# Nanobody mutations against a Mycobacteroides abscessus DUF732 protein

A tyrosine on a loop between helices is the landmark of this site on the DUF732 domain-containing protein from Mycobacteroides abscessus. All structures and outcomes here are computed, and none has been measured in a lab.

Target sequence: MIRSITAAVVLALAFSPKAFADALDDQFVEHLRSVGIKVADSHMLVGNTAKTVCQMSQMGYGRAILVGAVQQDYPEYSDQTAGRFVSVAINNYCPS

Starting nanobody: DVQLVESGGGSVQAGGSLRLSCAASGRIPSSTILAWFRQAPGKEREFVVAILRSNGIQSYADSVKGRFTISVDNAKDTVYLQMNSLKPEDTAVYYCAAVQPNSRKGYLSYYWGLGTQVTVSS

Numbering is sequential along each chain, with no antibody scheme applied. The starting nanobody surrounds that tyrosine, target Tyr61, with Ile33, Ala35, Phe37, Phe47, Ala50 and Val99. Its CDR2 lies along the target helix bearing Ile65 and Gln72, while CDR3 reaches the helix bearing Asn48, Thr52 and Met56. This sequence is the first lead.

## S31T and A50I

The variant with S31T and A50I is predicted to be a far worse binder than the current lead. Beforehand, CDR1 Ser31 grazes target Gln72, and CDR2 Ala50 nestles against target Tyr61 and Ile65. The variant cannot be placed reliably on the target, and this design alone cannot separate the mutations.

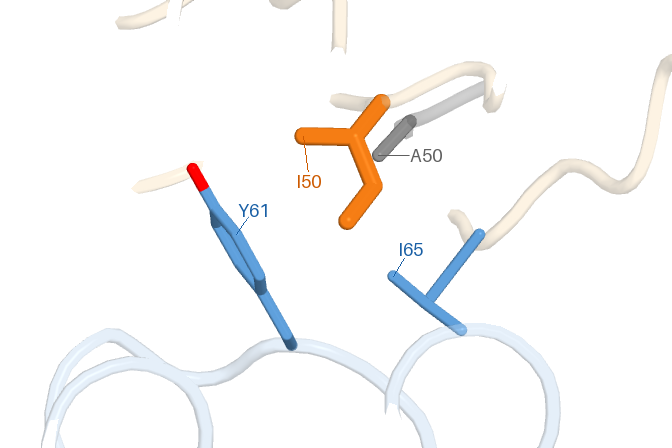
A50I beside target Tyr61 and Ile65, with the old side chain gray, the new one orange and target residues blue. In every panel, a dashed line is a polar contact in that particular model; the text counts only contacts that most of the models share.

## A50L

With A50L, affinity will probably fall sharply. Again no dependable binding arrangement emerges. Alanine's methyl group fits against target Tyr61 and Ile65, so the likely explanation is that leucine, like isoleucine, needs more room than this spot offers.

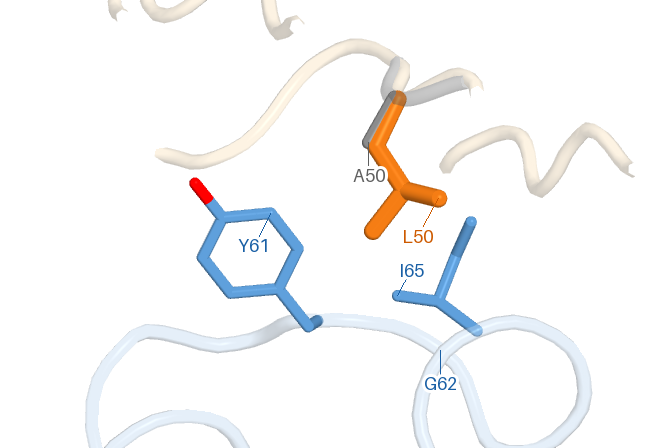
A50L laid onto the earlier design's pose, with target Tyr61, Gly62 and Ile65.

## S31T

On its own, S31T is expected to leave the interaction much as it is. Threonine's extra methyl turns a glancing contact with target Gln72 into a firmer one, without evident benefit. This points to A50I as the cause of the first design's loss.

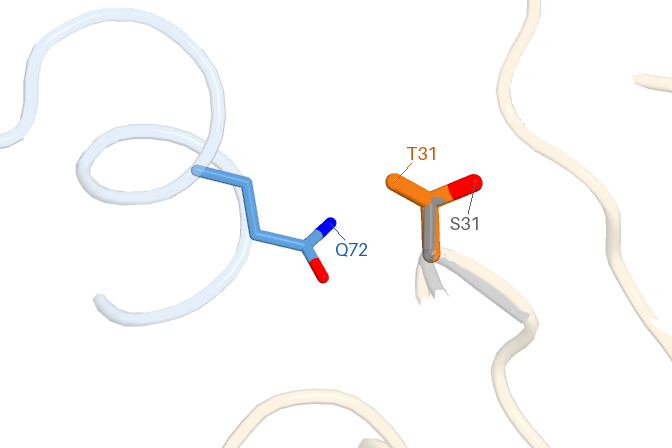
S31T beside target Gln72.

## I57M

After I57M, the nanobody likely binds as before. Either side chain rests on target Ala64 from CDR2, suggesting that this small hydrophobic contact accepts both branched and flexible partners.

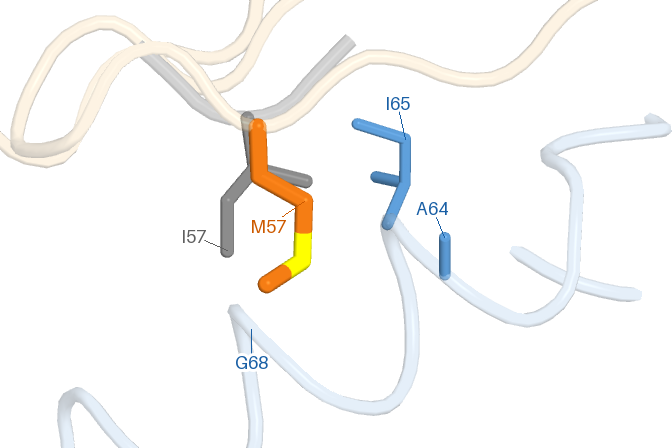
I57M with target Ala64, Ile65 and Gly68.

## R104K

The R104K variant is modelled as about as good a binder as the current lead. In CDR3, lysine preserves arginine's contact with target Leu45 and its backbone hydrogen bond to Asn48. Both have a long aliphatic stem and a positive tip, which may make them interchangeable here.

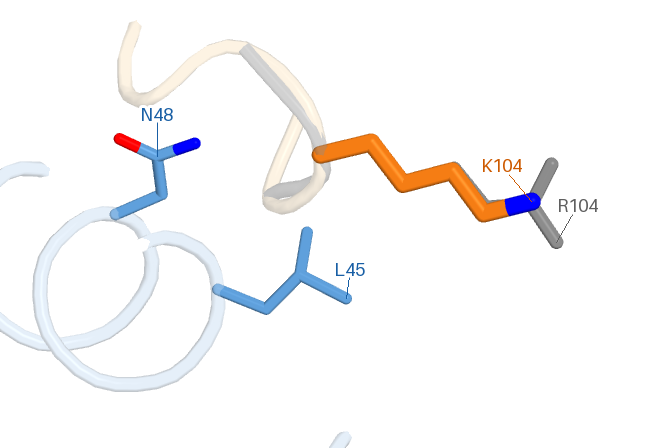
R104K with target Leu45 and Asn48.

## K105L

With K105L, affinity will probably stay put. This CDR3 position only brushes target Asn48 as lysine or leucine, so its charge seems to matter little.

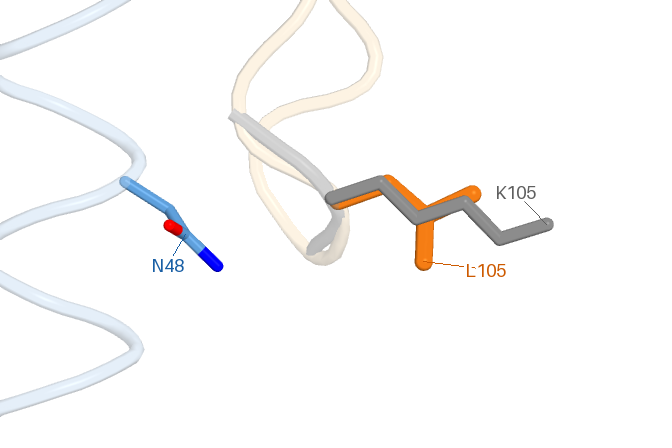
K105L beside target Asn48.

## R53L

R53L is predicted to strengthen the interaction. Neither side chain at this CDR2 position holds a steady contact with the target, and framework Trp112 loses its contact with target Met59. The contacts do not explain the gain. The variant becomes the current lead.

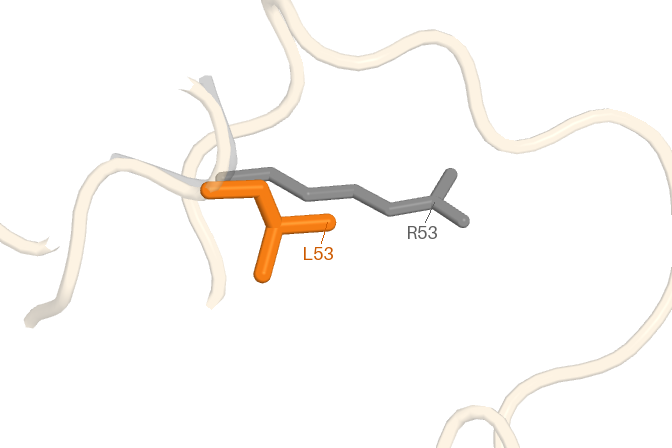
R53L, with no target residue close enough to draw.

## I33F and R104A

After I33F and R104A, the nanobody likely binds far more loosely. In CDR1, phenylalanine keeps isoleucine's contacts with target Tyr61 and Ile65 and also reaches Met56 and Ala69. Ala104 retains the backbone hydrogen bond to target Asn48 but gives up Leu45. Elsewhere, binder Ser103 gains a backbone hydrogen bond to Asn48, and binder Val99 leaves Met56.

The ring may crowd the interface, or the long side chain at 104 may be missed; neither mutation is tested alone.

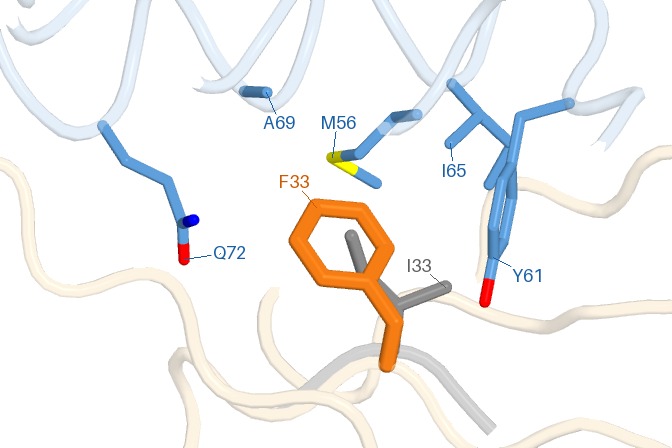
I33F among target Met56, Tyr61, Ile65, Ala69 and Gln72.

## L52N and Y107N

The variant with L52N and Y107N is computed to be a much worse binder than the current lead. CDR2 Leu52 lies against target Gly68 and Gln72, whereas asparagine offers a hydrogen bond to Gln72 instead. CDR3 position 107 skims target Thr52 and Gln55 either way, but neighbouring Leu108 loses its backbone hydrogen bond to Gln55.

An exposed polar bond may be a poor trade for hydrophobic cover over a glycine, although either mutation could be responsible.

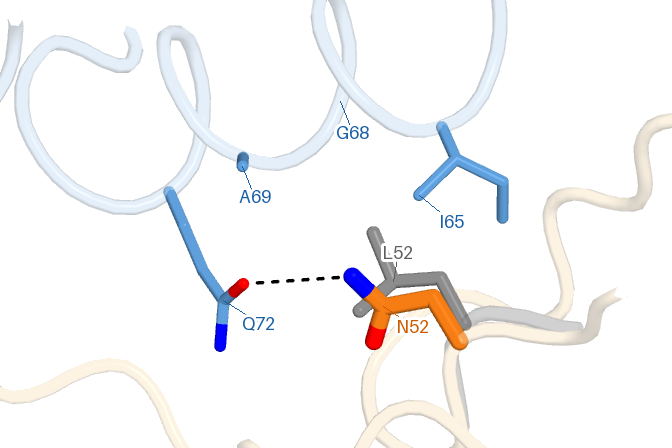
L52N with target Ile65, Gly68, Ala69 and Gln72.

## S103L and Y110H

With S103L and Y110H, both in CDR3, affinity will probably increase. Ser103 hydrogen-bonds to target Asp73; leucine instead settles among Thr49, Thr52, Ala69 and Val70, with a backbone-to-backbone hydrogen bond to Thr49. His110 keeps tyrosine's contact with target Met59.

The rest of the loop adjusts. Binder Arg104 now lies against target Asp73 and Tyr74, its backbone bonding to Asp73. Binder Val99 leaves Met56 and Tyr61, and binder Gly106 loses its backbone bond to Gln55. Filling a largely nonpolar hollow between the helices is a plausible cause of the gain, but the credit belongs to the pair. Both mutations join the current lead.

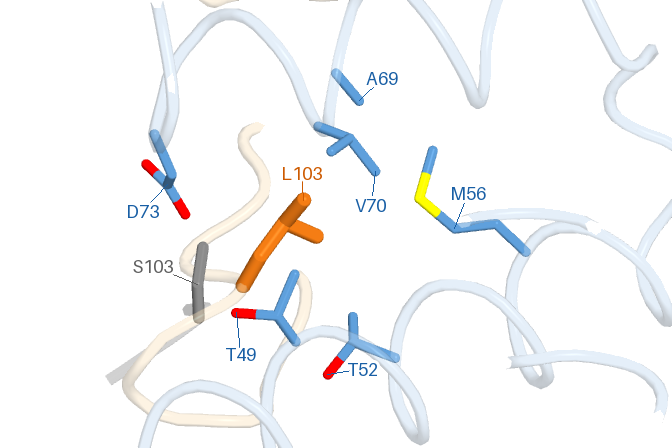
S103L among target Thr49, Thr52, Met56, Ala69, Val70 and Asp73.

## G106D

G106D is expected to weaken the interaction. Glycine lightly touches target Asn48 and Thr52, while aspartate presses against Asn48. Binder Phe37 gains contact with target Met59 and binder His110 a hydrogen bond to Tyr61, yet these do not compensate. CDR3 may need glycine's backbone freedom, or the carboxylate may be costly to shield from water.

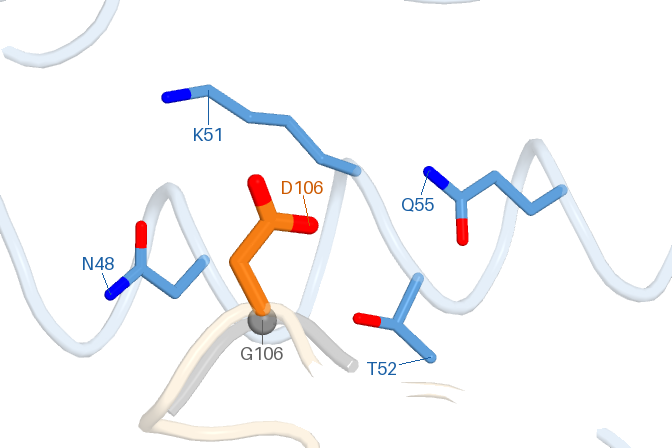
G106D with target Asn48, Lys51, Thr52 and Gln55.

## I51V

After I51V, the nanobody likely binds much as the current lead does. Both residues make only marginal contact with target Ile65 from CDR2, so one carbon fewer probably costs little.

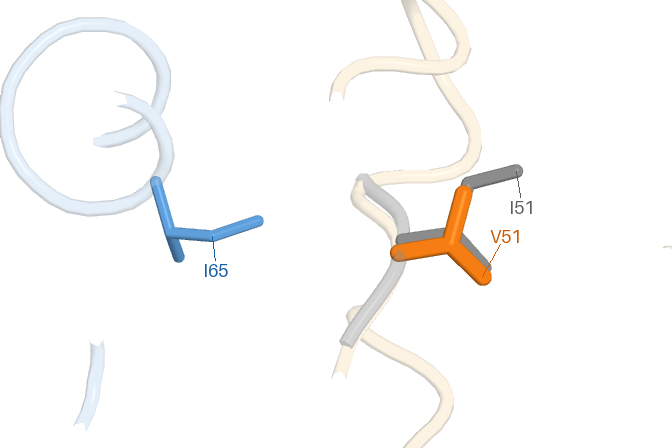
I51V near target Ile65.

## Y107L

The Y107L variant is predicted to match the current lead. Leucine, like tyrosine, just skims target Thr52, suggesting that the aromatic ring is dispensable. New hydrogen bonds from binder Leu103's backbone to target Asp73 and from binder His110 to Tyr61 bring no clear advantage.

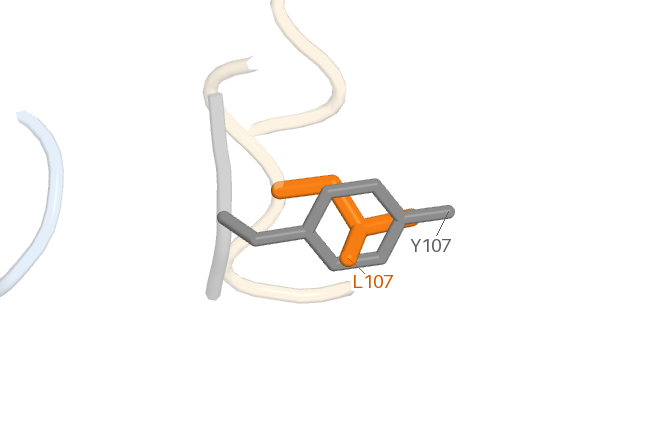
Y107L, with no target residue near enough to show.

## S30D

With S30D, affinity will probably hold steady. This CDR1 position scarcely reaches target Gln72 before or after, and the added charge presumably stays in water.

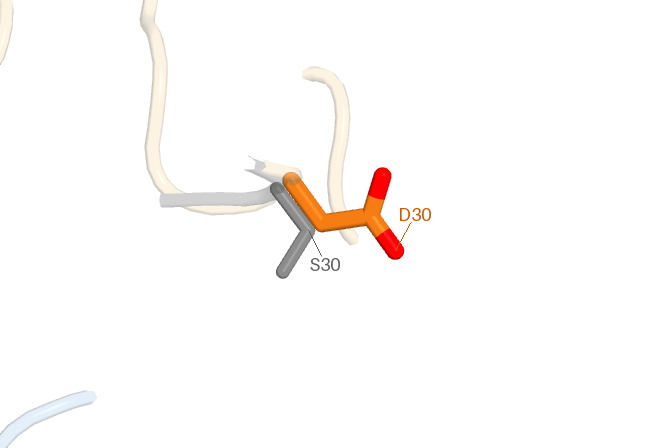
S30D, with no target residue within drawing range.

## L108A

L108A is modelled as strengthening the interaction. In CDR3, leucine spans target Thr52, Gln55 and Met56, while alanine keeps only Met56. However, the backbones of binder Gly106 and Tyr107 now hydrogen-bond to target Thr52, and binder Phe37 gains contact with Met59. The smaller side chain may let the loop seat more snugly on the helix. This variant becomes the current lead.

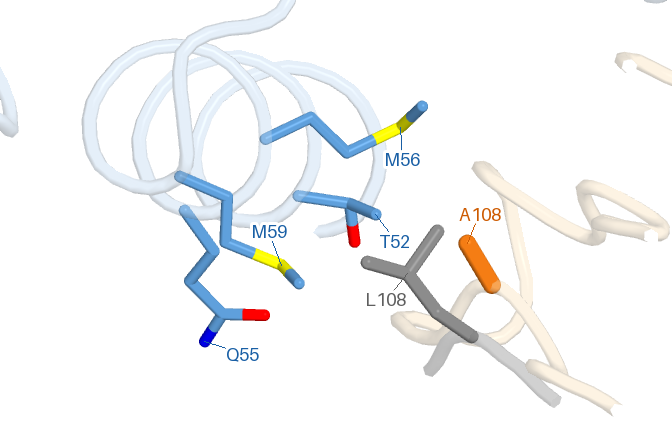
L108A with target Thr52, Gln55, Met56 and Met59.

## Q58T and Y107I

After Q58T and Y107I, the nanobody likely binds as before. In CDR2, Gln58 has no lasting target contact, and threonine merely brushes target Ala64 and Ile65. Ile107 grazes target Thr52, and the backbone bonds to it from positions 106 and 107 disappear. Meanwhile, binder Ala35 and His110 gain packing against target Tyr61, and binder Leu103's backbone bonds to Asp73. These changes may offset one another, and the current lead stands.

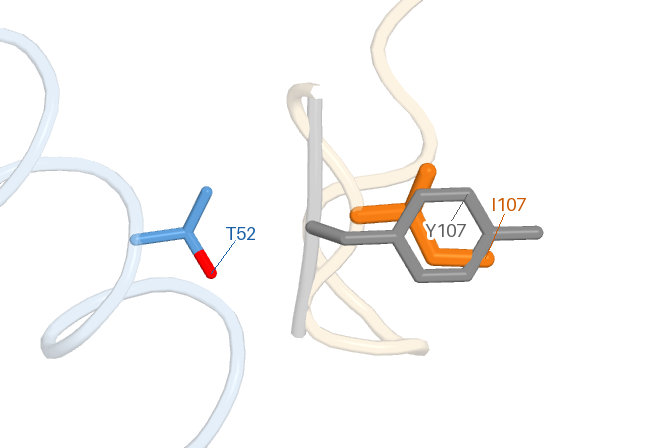
Y107I beside target Thr52.

## The resulting nanobody

The best design carries R53L, S103L, Y110H and L108A. It is predicted to bind far better than the starting nanobody, with a confidently modelled interface.

Final sequence: DVQLVESGGGSVQAGGSLRLSCAASGRIPSSTILAWFRQAPGKEREFVVAILLSNGIQSYADSVKGRFTISVDNAKDTVYLQMNSLKPEDTAVYYCAAVQPNLRKGYASHYWGLGTQVTVSS

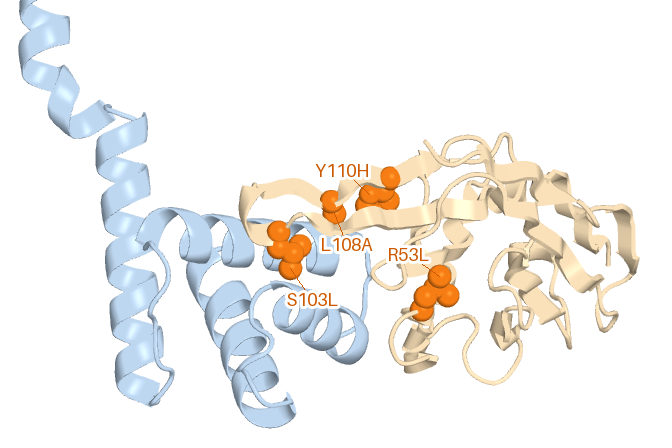
The final complex, with the target pale blue, the nanobody pale orange and the side chains that differ from the start as orange spheres.

## What this target wants

The predictions favor a close hydrophobic fit around target Tyr61 and Ile65, built from binder Ile33, Phe37, Phe47 and a small Ala50. Binder Leu52 covers target Gly68, and either isoleucine or methionine at 57 suits Ala64.

In CDR3, they favor Leu103 between the helices, together with His110 against target Met59 and Tyr61. Binder Arg104 lays its long side chain along target Leu45, Asp73 and Tyr74 and forms a salt bridge with Asp41 in the final model. Small residues at 106 and 108 appear to help the backbone meet target Thr52. Leu53 is also favored, for reasons the contacts leave open, while binder positions 30, 31, 51, 105 and 107 tolerate the single mutations tried.

The predictions argue against bulk at 50, aspartate at 106, and the pairs I33F with R104A and L52N with Y107N. Added contacts alone are an unreliable guide to predicted affinity here, since the fit of the whole loop seems to matter more.